The target is a response regulator transcription factor from Serratia, possibly one domain of it.

Target sequence: MDTINKVIKPSVYIIDEHPIVRDSLATLISSRLGMRVIGSPENNLDLLVEIVNEKPGLIILDVNMSTMKVISSIKRECKNTKILVYSGSNEGVYSRRVSQMGANGFISRKHSFEVLLNAINLIVNDINCFPSYSDHSDGVQLGVFSQLSKREVSIAIALAKGLKNHEISKFFNISAKTVSSHKRNILEKLNIHSVIDLVGLLEVNDIID

Starting minibinder: MEKQKVGDLRLLRYSKGDREVEAMILKRKRGYTLFLFSKDGDYSFHYKSVTKTAEEFEKLAEEFLEFV

The predicted pose of the binder on its target:
Amino acid sequence: MDTINKVIKPSVYIIDEHPIVRDSLATLISSRLGMRVIGSPENNLDLLVEIVNEKPGLIILDVNMSTMKVISSIKRECKNTKILVYSGSNEGVYSRRVSQMGANGFISRKHSFEVLLNAINLIVNDINCFPSYSDHSDGVQLGVFSQLSKREVSIAIALAKGLKNHEISKFFNISAKTVSSHKRNILEKLNIHSVIDLVGLLEVNDIID
Amino acid sequence: MEKQKVGDLRLLRYSKGDREVEAMILKRKRGYTLFLFSKDGDYSFHYKSVTKTAEEFEKLAEEFLEFV
């Protein structure tokens, strides 16, 4: 490995009871992201001790309601270690709770591996990754976007920050008719009447200043 | 890569083949907020930081495109 490079890849520790999941993730992460994967022992009795000794940059783990407290234990012992929950569990139930315990992200196994790989790269660069419909420690008021499509979110922010329709049309490569349609849909979904109202709504929700 | 700046907002679009990543970097009274969207609509990410600069977020957005 050439260590002259400015980019240093963190080590990754995978905690999952299913060997097929561990092996698949290890292969994918190593081959696609070039990160060293440590893996986990079969015996979980020494898990926290091993994590403290290895001090991985990232831990990928699955949790349930009875085991999610391990997240806070890991953060207490290894403050610099990032934690990504990769789980088949219900996102709506678990995402907020694991965030409160100190996790840096939650990705459901229902998403493609490309989503997982992207989330890993963002998390190791200090960007928390949770489902857009749930709040996390840094994004307190994003629930206002829950009724909007992802395109509508980007257009709503652009409108609130003063981009004109033709600027939005050109930058997002959509017709002026499409911009107007999105604007109308945004106002209807948010139950407001104007871009001025949109600015006020986003300010109150701490999306813009 | 396409870049646009309007007041407190930086807009970036990156593309590779059929894939696009759109990044919005919003200047706040304290720090910045990054919104990062896939054109395909499968996911979005957001991050608010008082320590990262707009340039650091631009670099992260460019790196994001390479993995999508």

All structures and outcomes here are computed predictions about the binding interface, not measurements.

## Mutant 1

The starting binder receives Glu2Arg/Tyr43Trp/Tyr47Thr/Lys52Leu. Glu2 has no stable contact, while Tyr43 touches target Val115, Tyr47 target Ile127, and Lys52 target Asn125 and Asp126. With these mutations, the predicted complex seems far more loosely bound. No reliable binding pose emerges, so the loss cannot be traced to one change.

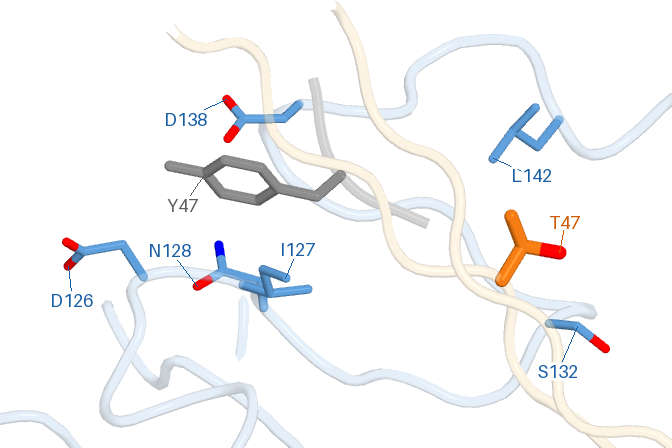
Tyr47Thr overlaid on the earlier pose near target Asp126 and Ile127, with the old side chain gray, the new one orange and target residues blue. Only one of the repeated predictions is pictured each time, with dashes for its possible hydrogen bonds; the text counts only contacts that most of the models share.

## Mutant 2

Leu9Ile/Glu63Ala alters a strand leucine lying against target Ala158, Lys161 and Leu163, and a helix glutamate grazing target Asn121 and Asn125. The variant is predicted to bind about as tightly as the running best, which remains the starting design. Ile9 additionally reaches target Ile157 and Phe171, and Ala63 makes no lasting contact. Isoleucine probably fills much the same hydrophobic role as leucine.

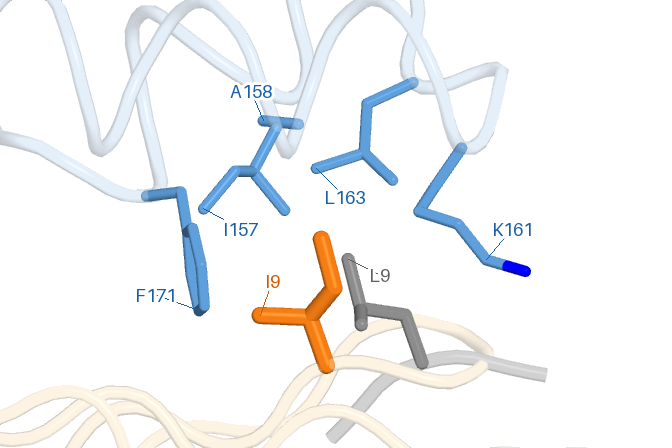
Leu9Ile among target Ile157, Ala158, Lys161, Leu163 and Phe171.

## Mutant 3

Lys52Leu/Glu63Ala pairs the same helix mutation with replacement of a loop lysine that touches target Asn125 and forms a salt bridge with Asp126. Predicted classification: strongly affinity-reducing. The binder cannot be placed reliably. Since mutant 2 tolerates Glu63Ala, losing the lysine is the likelier cause.

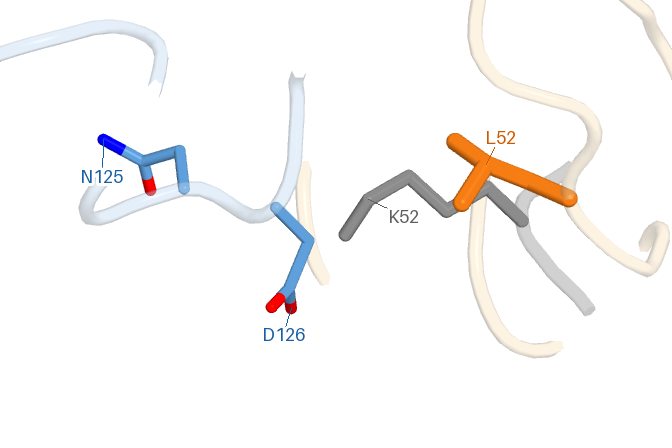
Lys52Leu overlaid on the earlier pose beside target Asn125 and Asp126.

## Mutant 4

Gln4Trp/Glu22Leu/Leu26Phe/Tyr47Ile changes four strand residues. Gln4 touches target Phe171, Glu22 target Phe172 and Arg151 (a salt bridge), Leu26 target Lys161 and Ile208, and Tyr47 target Ile127. Applied to this binder, the set is predicted to be beneficial for binding, and it becomes the running best.

Trp4 and Phe26 keep their predecessors' partners, Leu22 trades the salt bridge for target Phe171, and Ile47 adds target Leu122. Better coverage of hydrophobic surface plausibly outweighs the lost charge pairing, though no single mutation can be credited.

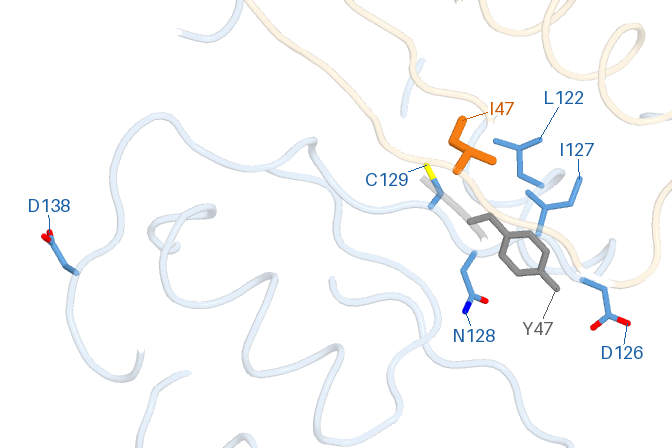
Tyr47Ile near target Leu122, Ile127 and Cys129.

## Mutant 5

Trp4Val/Leu12Tyr/Ala23Val/Lys52Tyr starts from mutant 4. There, binder Trp4 rests on target Phe171, which Leu12 and Ala23 only skim, and Lys52 touches target Ile127 and hydrogen-bonds to the Asn125 backbone. With these mutations, the modelled complex seems much more loosely bound. The binder sits differently, with Val4 still on target Phe171 but Tyr52 disengaged. This fits an anchoring role for the lysine without isolating it.

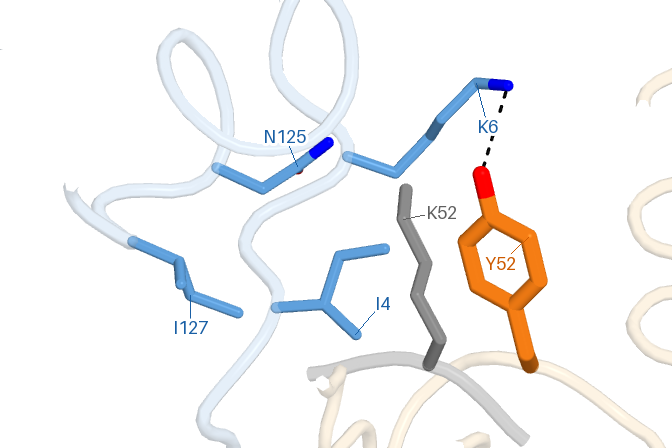
Lys52Tyr with target Ile4, Lys6, Asn125 and Ile127.

## Mutant 6

Trp4Met/Leu9Ile/Ser44Pro/Ile47Pro replaces strand residues that respectively contact target Phe171, Lys161 and Leu163, Ser132 by a hydrogen bond, and Leu122 and Ile127. The variant is expected to bind far less tightly than the running best. Met4 lets go, Ile9 keeps only target Lys161, Pro47 keeps only target Leu122, and Pro44 meets target His111 and Val115. Proline lacks a backbone amide hydrogen, so two in the fifth strand may distort it.

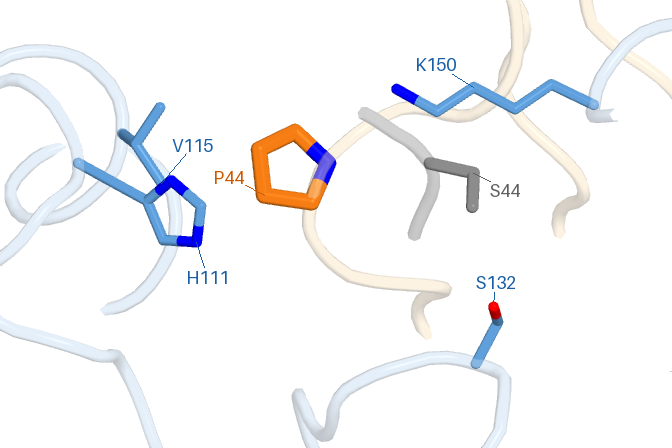
Ser44Pro with target His111, Val115 and Ser132.

## Mutant 7

Glu63Ala now comes alone, shortening a helix residue that brushes target Asn118. Predicted classification: affinity-enhancing. The mutation joins the running best. Ala63 has no persistent target contact, while binder Met24 regains target Ser154. The local contacts do not explain the gain, which may be indirect.

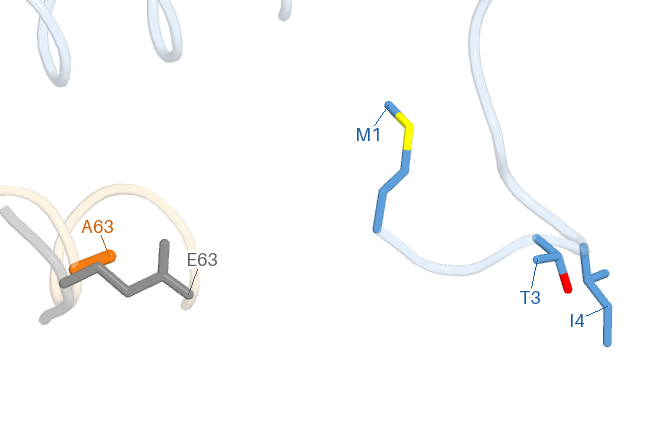
Glu63Ala with target Met1, Thr3 and Ile4.

## Mutant 8

Trp4Leu/Leu11Phe/Arg13Trp/Lys29Asn centres on target Phe171, which binder Trp4 and Leu11 both touch. Leu11 also meets target Leu163, Arg13 hydrogen-bonds to the target backbone at Lys170 and Phe171, and Lys29 holds target Asp209. The set is predicted to be highly detrimental to binding. No dependable pose results. Crowding around Phe171 and loss of the arginine's hydrogen bonds are possible causes.

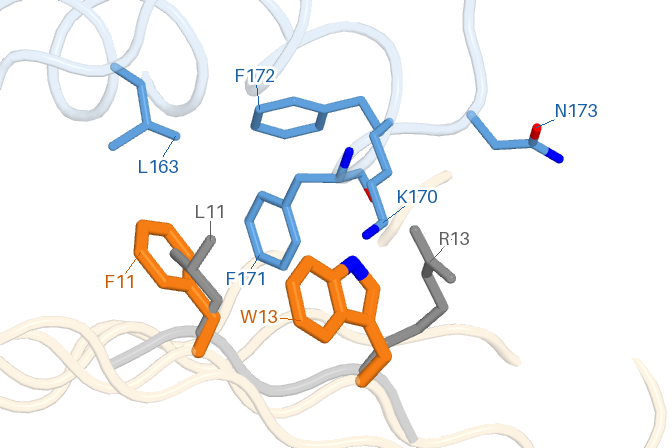
Arg13Trp and Leu11Phe overlaid on the earlier pose near target Leu163, Lys170 and Phe171.

## Mutant 9

Arg13Glu/Met24Arg/Lys52His/Val68Glu replaces Arg13 and Lys52, both hydrogen-bonded to the target backbone. Met24 lies against target Ser154, Ile157, Ala158 and Phe171, and Val68 against target Val115. With these mutations, the computed complex seems far more loosely bound. Its geometry is too uncertain to assign contacts. Charges on hydrophobic surface are probably costly, and glutamate cannot donate arginine's hydrogen bonds.

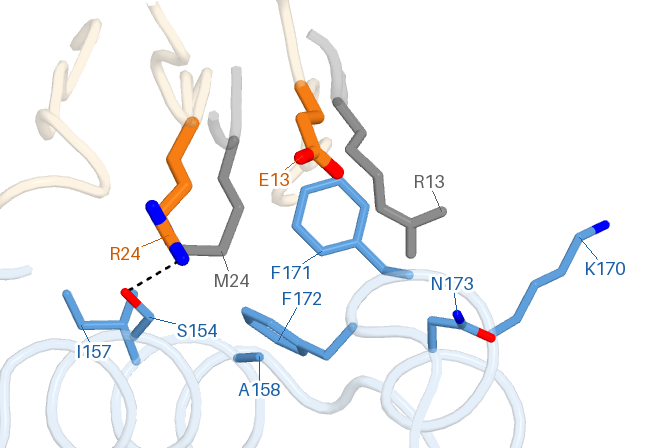
Met24Arg and Arg13Glu with target Ile157, Ala158, Lys170 and Phe171.

## Mutant 10

Leu9Ile/Lys52Leu revisits the leucine on target Lys161 and Leu163 and the lysine on target Asn125 and Ile127. The variant is predicted to bind much less tightly than the running best. The pose moves, Ile9 retains only target Lys161, and Leu52 finds no stable partner. Mutant 2 tolerates Leu9Ile, albeit in another background, so suspicion again falls on removing the lysine.

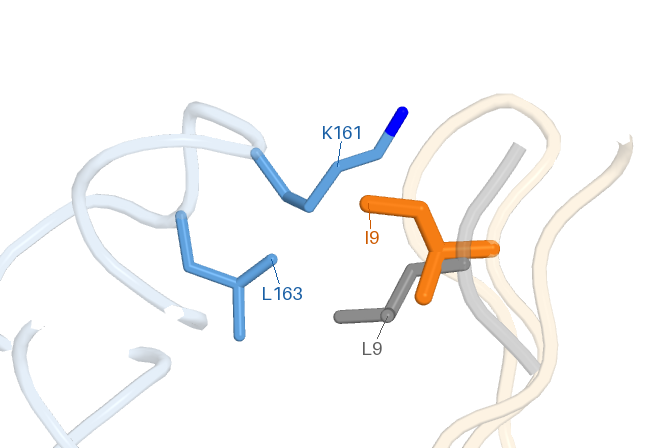
Leu9Ile beside target Lys161 and Leu163, with the old binder overlaid on the new pose.

## Mutant 11

Lys52Leu/Phe64Leu replaces that same lysine and a helix phenylalanine nestled against target Asn118, Ala119, Leu122 and Cys129. Predicted classification: strongly affinity-reducing. No trustworthy arrangement appears. Losing the ring may weaken helix packing, but losing Lys52 could be enough by itself.

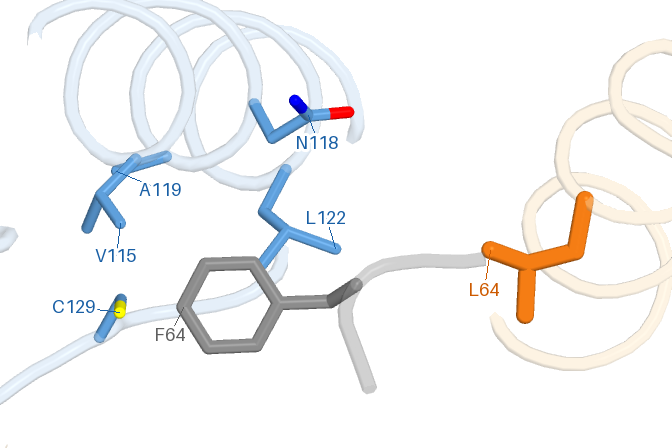
Phe64Leu overlaid on the earlier pose near target Asn118, Ala119, Leu122 and Cys129.

## Mutant 12

Leu12Val shortens a second-strand residue that only grazes target Phe171. Applied to this binder, it is predicted to be very detrimental to binding. Val12 grazes the same ring, but binder Val6 loses target Glu167, and binder Phe45 loses target Ile107 and His111. Contacts at position 12 do not explain so large an effect; the leucine may support the binder's own fold.

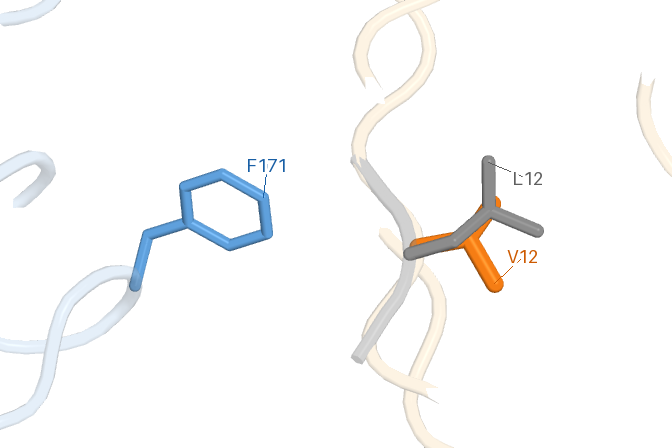
Leu12Val near target Phe171, with the old binder overlaid on the new pose.

## Mutant 13

Tyr32Trp/Ser44Leu changes a fourth-strand tyrosine with no regular target contact and a fifth-strand serine whose backbone hydrogen-bonds to that of target Ser132. With this pair, the predicted complex seems more tightly bound, and both mutations are carried forward.

Trp32 stays out of contact and Leu44 merely brushes target Asn118. The binder shifts, however, bringing Phe26 and Phe37 onto target Ile157 and giving Asp40 a backbone hydrogen bond with target Arg151. The gain may come from this reseating, and the two contributions cannot be separated.

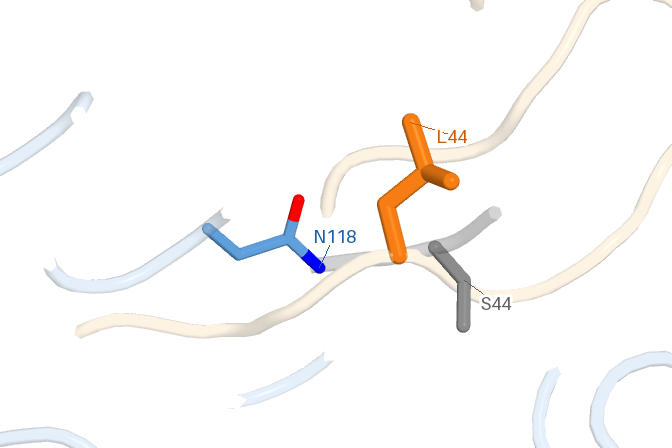
Ser44Leu near target Asn118, with the old binder overlaid on the new pose.

## Mutant 14

Trp4Met/Phe26Leu/Val50Ile/Phe64Leu starts from mutant 13. There, Trp4 touches target Phe171, Phe26 target Ile157, Lys161 and Ile208, and Phe64 target Asn121, while Val50 skims target Asp138. The variant is predicted to bind less tightly than the running best. Met4 disengages, Leu26 keeps only target Lys161, and Leu64 makes glancing contacts. A backbone hydrogen bond between Ile50 and target Asp138 apparently fails to offset the lost aromatic packing.

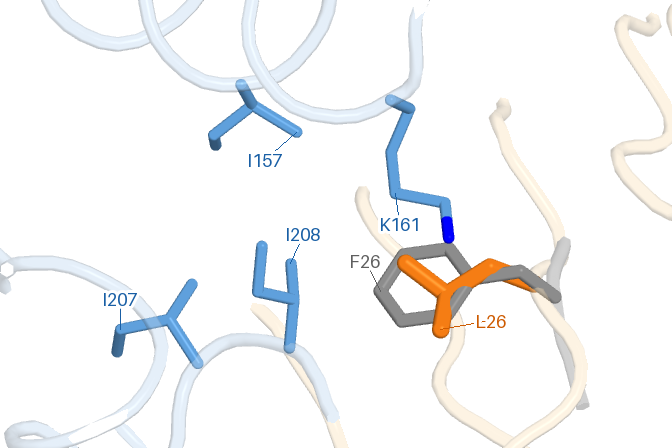
Phe26Leu with target Ile157, Lys161 and Ile208.

## Mutant 15

Phe35Tyr/Phe45Trp enlarges two strand rings, the first on target Phe145, Ile157 and Ile207, the second on target Asn118 and Leu122. Predicted classification: affinity-reducing. Trp45 keeps the same partners, while Tyr35 retains target Ile157, loses Phe145 and hydrogen-bonds to the Ile207 backbone. Binder Met24 and Phe26 both leave target Ile157, suggesting that the added bulk or polarity disturbs neighbouring packing.

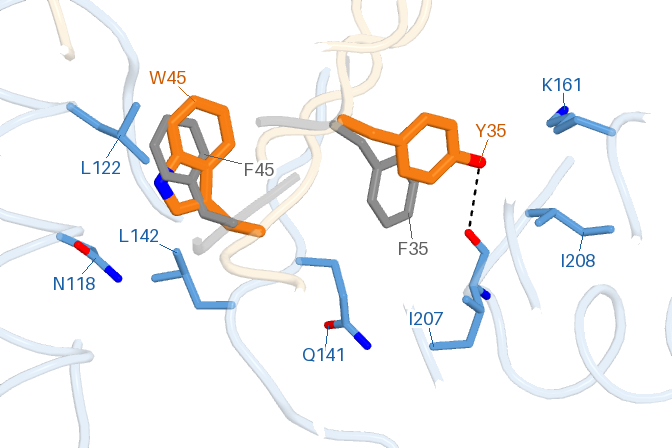
Phe45Trp and Phe35Tyr with target Asn118, Leu122 and Ile207.

## Mutant 16

Phe45Asn swaps the ring resting on target Asn118 and Leu122 for a small amide. It is predicted to be detrimental to binding. Asn45 instead hydrogen-bonds to the backbone of target Asp126, the pose slides, and binder Lys48 loses its backbone pairing with target Gly139. The polar contact seems a poor substitute for hydrophobic packing here.

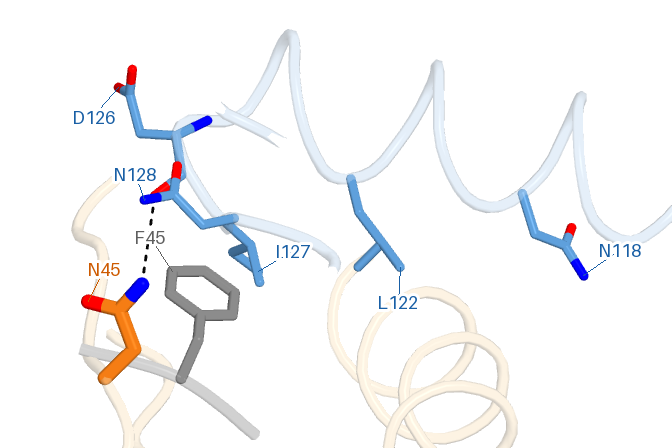
Phe45Asn with target Asn118, Leu122 and Asp126.

## Mutant 17

Tyr43Gly/Leu44Phe/His46Met/Leu60Val mostly alters the fifth strand and its preceding loop. Through packing and hydrogen bonds, Tyr43 engages target Lys150, Val153 and Ser154, and His46 target Gln141 and Phe145. Leu44 brushes target Asn118, and helix Leu60 touches target Asn125 and Ile127. With these mutations, the modelled complex seems far more loosely bound.

In a shifted pose, Phe44 reaches target Leu142 and Val153, Met46 target Gln141 and Ile207, and Val60 target Ile127. Gly43 hardly makes contact, and binder Asp42 loses its salt bridge with target Arg151. A loosened loop may outweigh the new packing.

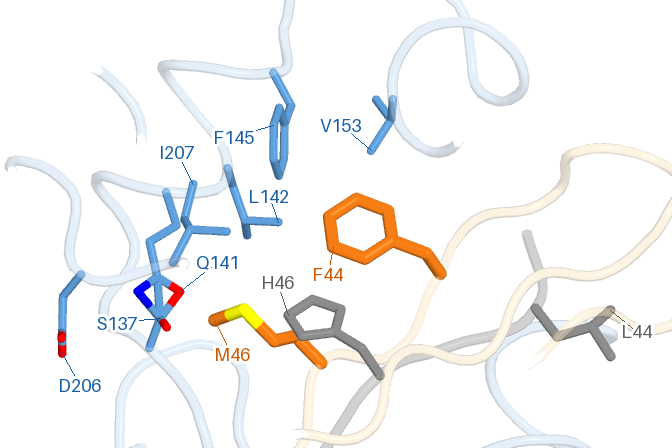
His46Met and Leu44Phe with target Gln141, Leu142, Val153 and Ile207.

## Mutant 18

Leu12Tyr/Arg28Asp/Phe64Val/Glu66Leu includes a loop arginine that forms salt bridges with target Asp206 and Asp209 and hydrogen-bonds to the nearby backbone. Leu12 grazes target Phe171, Phe64 touches target Asn121, and Glu66 has no stable partner. The variant is expected to bind less tightly than the running best.

The pose shifts, Tyr12 still grazes target Phe171, Val64 meets target Asn125, and Leu66 remains unengaged. Asp28 lies near the like charge of target Asp209, so repulsion and lost salt bridges plausibly contribute.

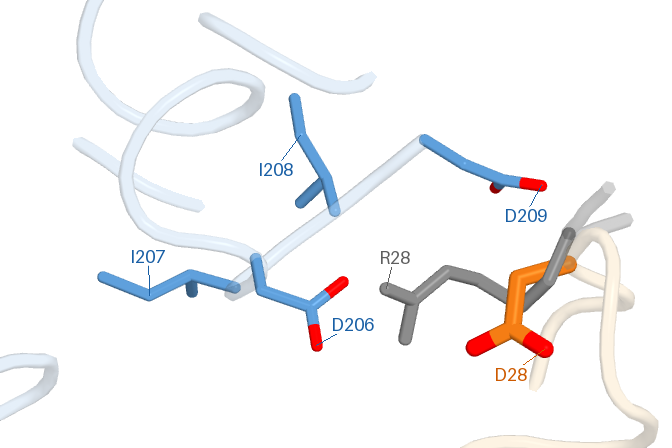
Arg28Asp beside target Asp206, Ile207, Ile208 and Asp209.

## Overall best

The best design is mutant 13, which carries Gln4Trp/Glu22Leu/Leu26Phe/Tyr32Trp/Ser44Leu/Tyr47Ile/Glu63Ala and is predicted to bind far better than the start, with a confidently modelled interface.

Final sequence: MEKWKVGDLRLLRYSKGDREVLAMIFKRKRGWTLFLFSKDGDYLFHIKSVTKTAEEFEKLAEAFLEFV

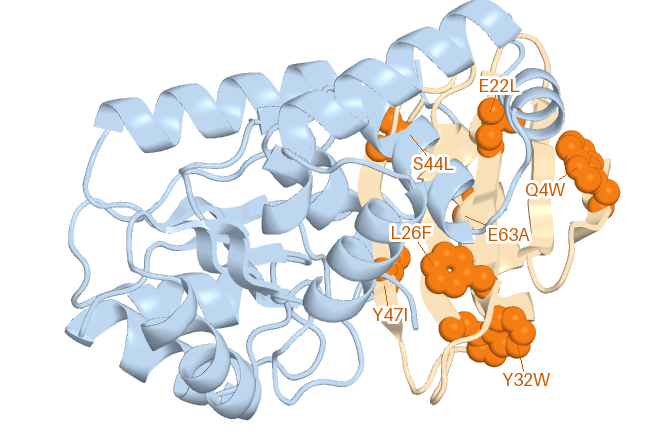
The final complex, with the target pale blue, the binder pale orange and side chains that differ from the start as orange spheres.

## What this target wants

The predictions favor a hydrophobic sheet face. Binder Trp4, Leu9, Leu11 and Leu22 cover the target's Leu163, Phe171 and Phe172 patch. Binder Met24, Phe26, Phe35 and Phe37 gather around target Ile157, while binder Phe45, Ile47 and helix Leu60 cover target Leu122 and Ile127. Most of this evidence comes from combined mutations, so it supports patches better than individual residues.

Around that face, they favor polar anchors: Arg13 on the backbone of target Phe171, Arg28 at target Asp206 and Asp209, Asp42 and Tyr43 at target Lys150 and Arg151, and His46 at target Gln141. Binder Lys52 is worth keeping near target Ile127, since every mutant replacing it fares far worse, although none changes it alone. Away from close contact, the predictions prefer binder Leu12, Ala63 and the Trp32/Leu44 pair.

They disfavor prolines in the fifth strand, charge reversal at binder positions 13 or 28, a charge at 24, a small polar residue at 45, and enlarging the rings at 35 and 45 together. A new hydrogen bond generally does not repay the hydrophobic packing it displaces.